How can a small protein hold a surface where oily aromatic rings lie among charged side chains? The rings favor nonpolar cover, while the charges need water or a polar partner. This site on Streptococcus ribosomal-protein-S5p-alanine acetyltransferase poses that problem for a 66-residue minibinder.

Target: MNLWTNLAAFSFIEMEHLFLRPIIFEDAEALYKIASNPENTEFIFPTESSLQGSEYLIANYFMKNPLGIWAICDKETNEMIGSIKFERMDEIKKEAELGYFLRKDYWGQGLMTEIVRELVFLSFTKFGFKRLSIVTHAENIASQKVAQKAGFKLFRQFKGSDRYTRRMRDYIEYRYERGDFNE

Starting binder: SRISEEFAERIKRAARALIERKRASGGELSSAEVKEKAALKVYLRALYAHGKLSKEEFESFMSALN

Here is the predicted structure of the unmutated complex.
């Protein structure tokens, strides 16, 4: 069974307090609430100044290629409060990079760590990946803690140009090898 | 199953409540209710795909929400 069929089969993932589902266009307002807050966007993408900008992002960066992208939803409100996605997937090498964000008022509860652990489990047991990575800014301590708590190991630090500010930034890559995973 | 019975029943209850509000309003939904409808349709697809709705129940919900 190929990667794409498996991703489609797991488009819906229930967790204790959260439900992961495909992103829909009507999520644009929920995305705007996240994307318009500079504290949410500092290490992820440019702060969004309009609902129409969020609609553009929903259509062009999330819905255009939907497999491997989940809306993270609060089970009580059914509202999208973040997203987790495979930023890159290499079907031949069996490698993928995870990217994620969560609305600030949901931080500090261990939620993203649980989501990343679920995706690690599915990645190694259902999607056939051999290696996962998380690449984050060295100043993004919260994302580093998520990676460490989810079982990723520091692989390297490197310098790169921030695509939005054009400043040189320090990045950290964390990796999780399938051989280190215990079900 | 990957979807709990408790969550499935909550989604079904929410869908029935929205259908009832839609009928009471003569078929009009507020902006918030349009978004609620869109999300509920996605959840109902998940329930059907995971054996928590029969084909008949699923089609009934989708028809009444549309």
């Amino acid at each position: 069974m190929n990667l794409w069929t498996n991703l489609a089969a797991f488009s819906f993932i229930e967790m204790e307090h959260l439900f992961l589902r495909p992103i829909i266009f009507e999520d644009a307002e929920a995305l705007y609430k996240i994307a318009s807050n500079p504290e949410n966007t500092e290490f992820i993408f440019p702060t969004e100044s309009s609902l129409q900008g969020s609609e553009y992002l929903i259509a062009n960066y999330f819905m255009k290629n939907p497999l491997g992208i989940w809306a993270i939803c609060d089970k009580e409100t059914n509202e999208m409060i973040g997203s987790i996605k495979f930023e890159r997937m290499d079907e031949i090498k069996k490698e993928a990079e995870l990217g994620y964000f969560l609305r600030k008022d949901y931080w500090g509860q261990g939620l993203m760590t649980e989501i990343v652990r679920e995706l690690v489990f599915l990645s190694f047991t259902k999607f056939g990946f051999k290696r996962l990575s998380i690449v984050t800014h060295a100043e993004n301590i919260a994302s580093q803690k998520v990676a460490q708590k989810a079982g990723f190991k520091l692989f390297r630090q490197f310098k790169g140009s921030d695509r939005y500010t054009r400043r040189m930034r320090d990045y950290i890559e964390y990796r999780y090898e399938r051989g280190d995973f215990n079900e | 199953s990957r979807i709990s019975e408790e969550f499935a029943e909550r989604i079904k209850r929410a869908a029935r409540a929205l259908i009832e509000r839609k009928r009471a309003s003569g078929g009009e939904l507020s902006s918030a209710e349009v978004k609620e409808k869109a999300a509920l349709k996605v959840y109902l697809r998940a329930l059907y795909a995971h054996g928590k709705l029969s084909k008949e129940e699923f089609e009934s919900f989708m028809s009444a929400l549309n």

All structures and outcomes here are computed rather than measured, so read every effect on binding as a prediction.

Initially, the binder's opening loop and first helix meet target Glu14, Phe19, Lys75 and Glu76, while its second helix reaches from target Phe12 to Glu26 and Glu29. Each variant changes the working design, the best binder so far, and is compared with it.

## Variant 1

What happens to affinity when Tyr43Leu enters the binder's second helix?

Result: Predicted affinity rises sharply. Tyrosine lies against target Phe19, Arg21 and Asn78, whereas leucine meets Phe12 and Phe19. Target Phe12 also gains binder Ile3 and Phe7 as neighbors, while losing Val42 and His50. A smaller nonpolar side chain probably lets the binder settle around both rings. This becomes the working design.

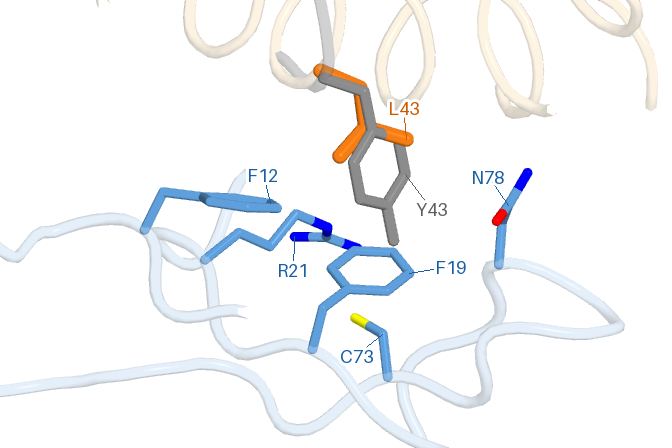
Tyr43Leu, with the old side chain gray, the new one orange and target residues, including Phe12, Phe19 and Arg21, blue. Each close-up shows one of several predicted models, with close polar atoms joined by dashes; the discussion ignores those that don't recur across predictions.

## Variant 2

What is the expected effect of Ala46Leu, one turn further along?

Result: It is expected to diminish binding. Both side chains touch target Phe12, but binder Arg2 and Arg10 lose hydrogen bonds to the target backbone. The added bulk may nudge the binder out of place. Ala46 stays.

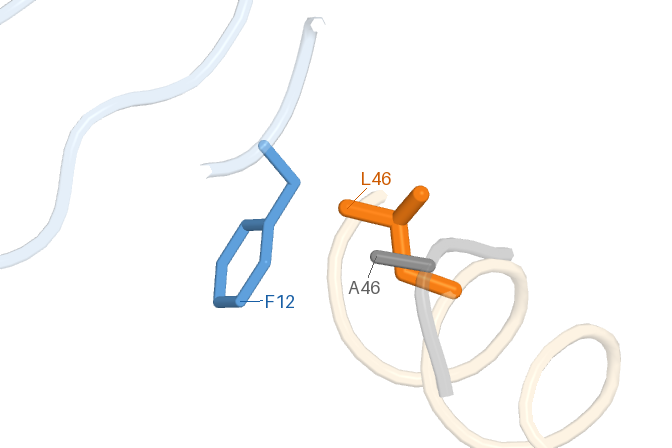
Ala46Leu beside target Phe12.

## Variant 3

Could Arg2Ala in the loop, with Ala39Glu and Leu43Ser in the second helix, boost affinity?

Result: Yes, a boost is predicted. Ser43 keeps contact with target Phe12 but leaves Phe19, Ala2 gives up arginine's contacts with target Ala9 and Phe10, and Glu39 sits near the like-charged target Asp27. Binder Lys35 also loses its salt bridge to target Glu29. These contacts do not explain the gain, and no single change can take the credit. All three carry forward.

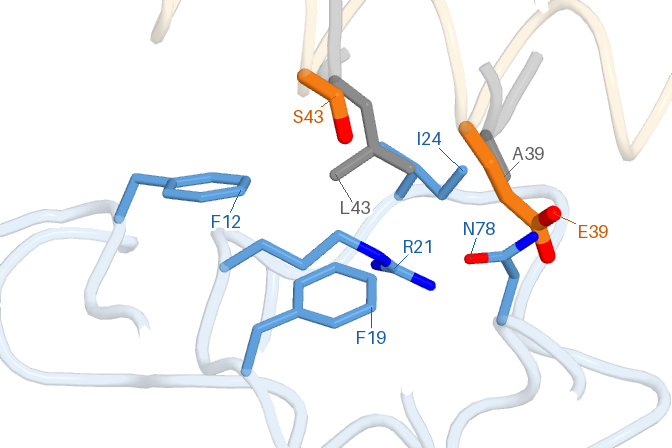
Leu43Ser and Ala39Glu with target Phe12, Phe19, Arg21, Ile24 and Asn78.

## Variant 4

How does Val42Ile, in the second helix, look for binding?

Result: Poor; modeled binding deteriorates. Isoleucine retains valine's contact with target Arg21 and adds Ile24, so the contacts offer no clear reason for the loss. Val42 remains.

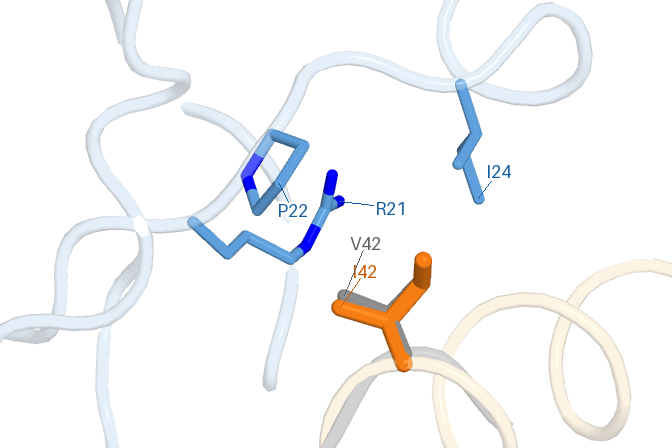
Val42Ile near target Arg21, Pro22 and Ile24.

## Variant 5

Does pairing Ile3Ala in the loop with Glu39Gln make the binder bind better?

Result: No, it is predicted to bind far worse. Ile3 rests on target Phe12, which alanine only grazes, and Gln39 meets target Asn78 and Glu79. The binder shifts, and its Ser4 loses the hydrogen bonds to target Glu14. Removing a nonpolar anchor may loosen the loop, though neither change is tested alone. Neither is kept.

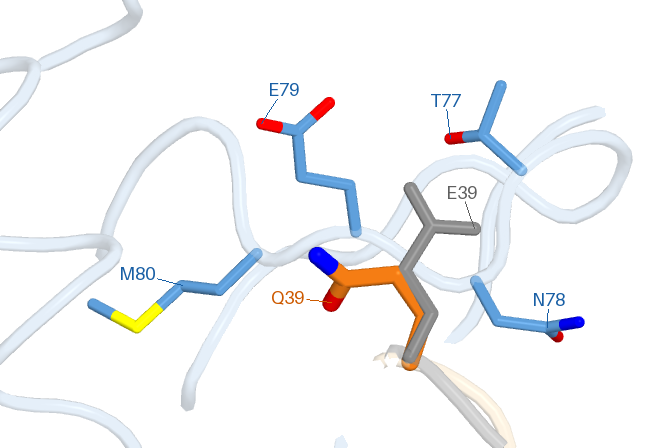
Glu39Gln near target Asn78 and Glu79, with the old binder laid onto the new pose.

## Variant 6

What is the binding outcome of Phe7Trp, in the first helix?

Result: A large predicted reduction. Phenylalanine touches target Phe12, Glu14, Phe19 and Lys75. Tryptophan keeps the last three, but both it and binder Ser43 lose Phe12, suggesting that the larger ring fits this space poorly. Phe7 stays.

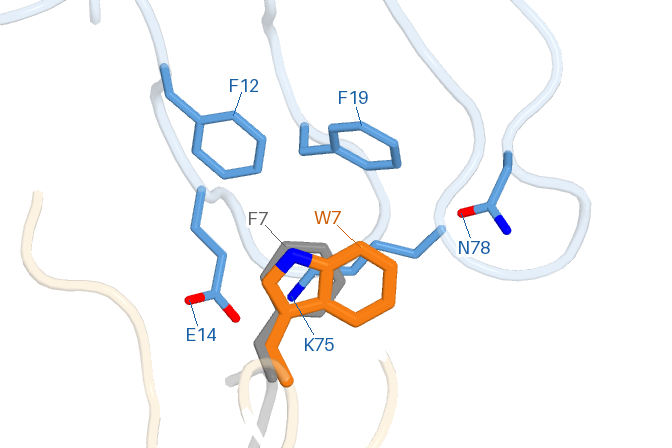
Phe7Trp among target Phe12, Glu14, Phe19 and Lys75.

## Variant 7

What happens to affinity when Ser43Phe is introduced?

Result: Computed affinity falls steeply. Phenylalanine adds target Phe19 to serine's contact with Phe12, giving it the same partners leucine had. Since tyrosine also fares much worse than leucine, an aromatic ring is probably too bulky here. The working design keeps serine.

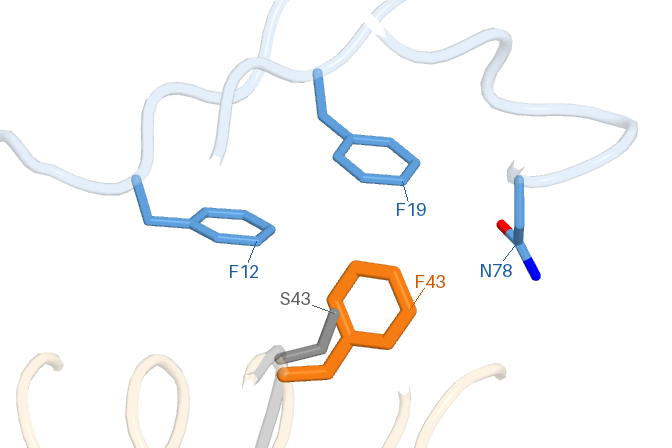
Ser43Phe with target Phe12, Phe19 and Asn78.

## Variant 8

In short, what should we expect from Phe7Tyr?

Result: It is expected to diminish binding greatly. Tyrosine keeps phenylalanine's partners, although binder Ser43 parts from target Phe12. The extra hydroxyl may crowd the site or be costly to remove from water, but the contacts do not settle this. The change is dropped.

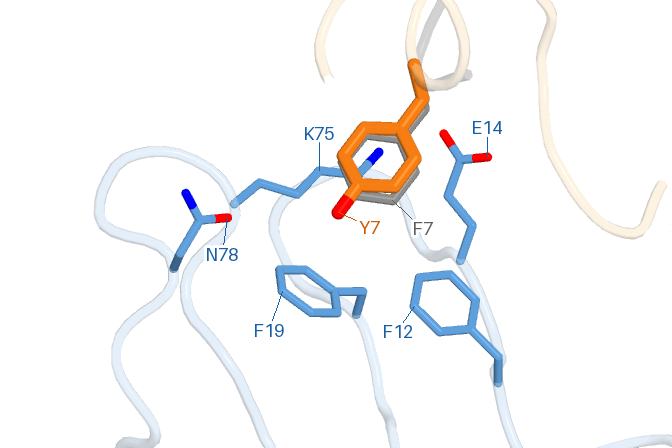
Phe7Tyr beside target Phe12, Glu14, Phe19 and Lys75.

## Variant 9

Could Ala38Ser and Val42Tyr, both in the second helix, strengthen binding?

Result: No, they are predicted to weaken it substantially. Ser38 touches target Glu26, as alanine does. Tyr42 keeps target Arg21, adds Phe12 and Pro22, and hydrogen-bonds to Ser11, while binder Ser43 loses Phe12. The ring may win its contacts at the expense of overall fit, though Ser38 could share the blame. Both are discarded.

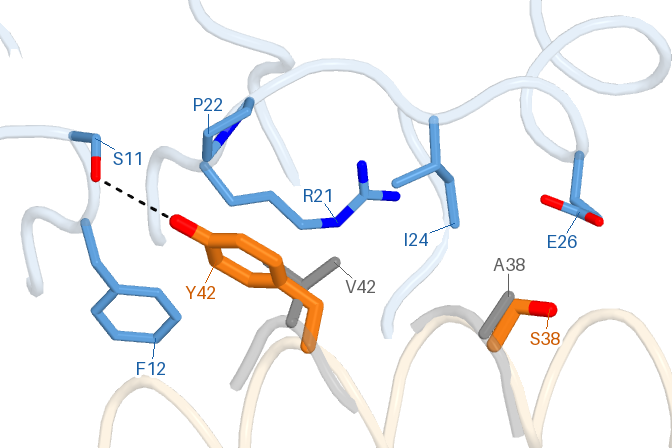
Val42Tyr and Ala38Ser with target Ser11, Phe12, Arg21, Pro22 and Glu26.

## Variant 10

How does Phe7Asp together with Ser43Leu look?

Result: Very poor; predicted binding deteriorates badly. The binder cannot be placed reliably, so its new contacts are unknown. Leucine at 43 is tolerated earlier, which casts suspicion on replacing a ring with a negative charge beside target Phe12, Phe19 and Glu14. The working design stands.

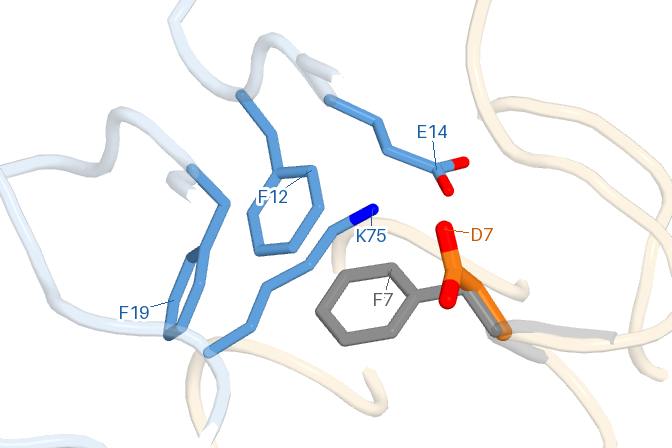
Phe7Asp laid onto the earlier design's pose, with target Phe12, Glu14, Phe19 and Lys75.

## Variant 11

Does Val42Gln give a tighter binder?

Result: No, modeled binding is much weaker. Glutamine trades target Arg21 for Pro22, and binder Ser43 again loses target Phe12. Every replacement tried at 42 is larger than valine, suggesting limited room. Valine is retained.

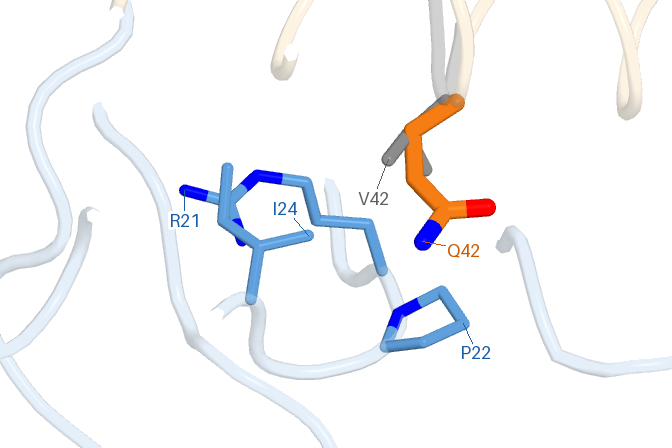
Val42Gln near target Arg21, Pro22 and Ile24.

## Variant 12

What is the outcome of combining Phe7Ala with Glu39Arg?

Result: A large reduction in predicted binding. No dependable arrangement of the complex emerges. Arginine might suit nearby target Asp27, but alanine cannot span target Phe12 and Phe19 as the ring does. That loss is a plausible cause, though it is not isolated. Neither change is adopted.

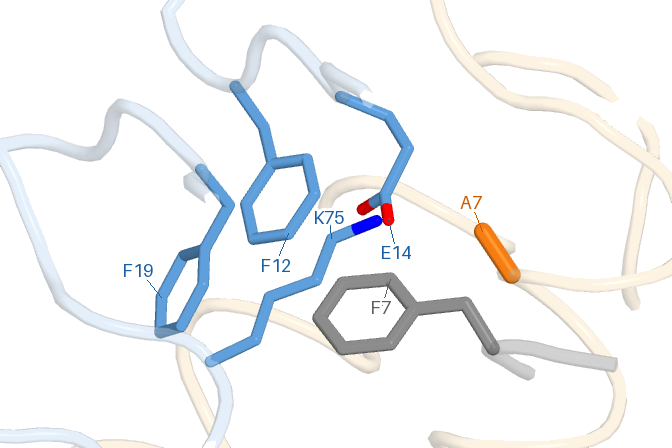
Phe7Ala with target Phe12, Glu14, Phe19 and Lys75.

## Variant 13

What happens to affinity when Phe7Ile accompanies Glu39Arg instead?

Result: Predicted affinity drops sharply, and the binder's placement is again uncertain. Nonpolar bulk may be no substitute for a flat ring, but Arg39 appears in both variants and could contribute. This pair is also set aside.

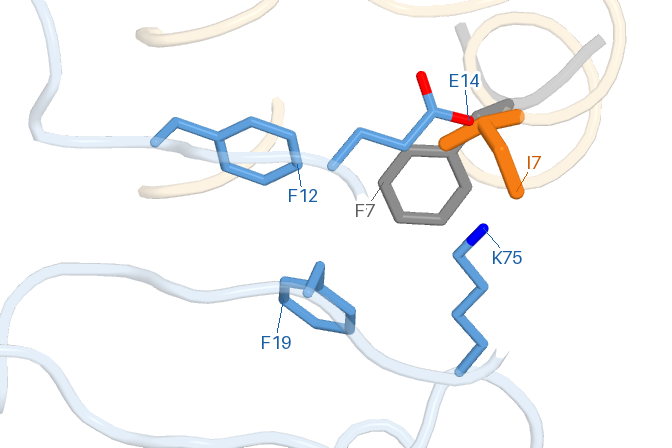
Phe7Ile with target Phe12, Glu14, Phe19 and Lys75.

## Variant 14

What effect should Lys35Arg and Glu39Ala, in the second helix, have?

Result: They are expected to enhance binding. Lysine touches target Glu26, while arginine reaches both Glu26 and Glu29. Ala39 only brushes the target but removes a negative charge near its Asp27. Both changes plausibly suit this acidic patch, though their shares are unknown. Both enter the working design.

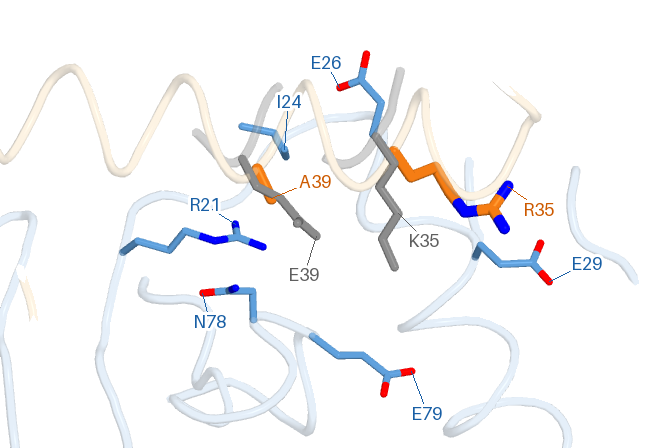
Glu39Ala and Lys35Arg with target Arg21, Ile24, Glu26, Glu29 and Asn78.

## Variant 15

Could Phe7Glu with Arg35Ala raise affinity?

Result: No, a steep loss is predicted, with no trustworthy pose to inspect. Glutamate would bring charge beside the target's rings and Glu14, while alanine would give up arginine's reach to target Glu26 and Glu29. Either could hurt, and neither is kept.

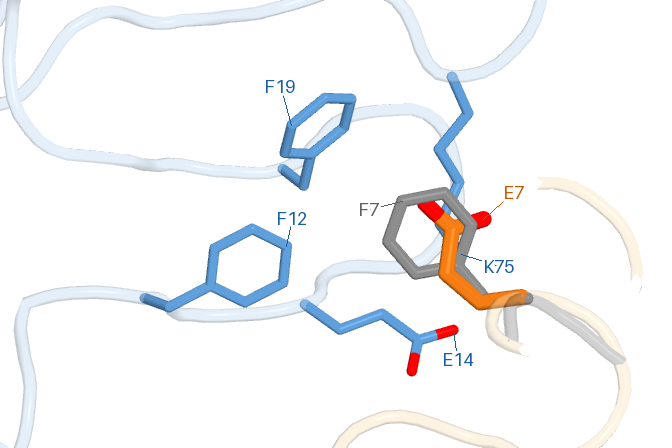
Phe7Glu laid onto the earlier design's pose, near target Phe12, Glu14, Phe19 and Lys75.

## What the target wants

The best design overall is variant 14: SAISEEFAERIKRAARALIERKRASGGELSSAEVREKAALKVSLRALYAHGKLSKEEFESFMSALN

It differs from the start by Arg2Ala, Lys35Arg and Tyr43Ser, with position 39 back at alanine. Its predicted binding is far better, and its interface is modeled with confidence.

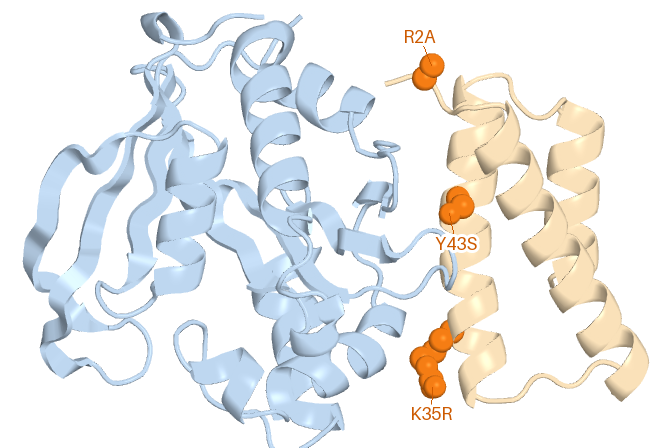
The final complex, with the target pale blue, the binder pale orange and side chains that differ from the start as orange spheres.

The predictions favor a close fit around target Phe12 and Phe19. Binder position 7 does best as phenylalanine, touching both rings, while nonpolar Ile3 and small Ser43 and Ala46 surround Phe12. Compact Val42 rests against target Arg21.

Around this center, they favor partners for the target's acids: binder Ser4 hydrogen-bonding to Glu14, Arg10 forming a salt bridge with Glu76, and Arg35 against Glu26 and Glu29, with small, neutral residues at 38 and 39.

They argue against replacing binder Phe7, even with another aromatic, placing a ring at 43, enlarging 42 or 46, and, less certainly, trimming Ile3. On this surface, more contacts need not mean better predicted binding.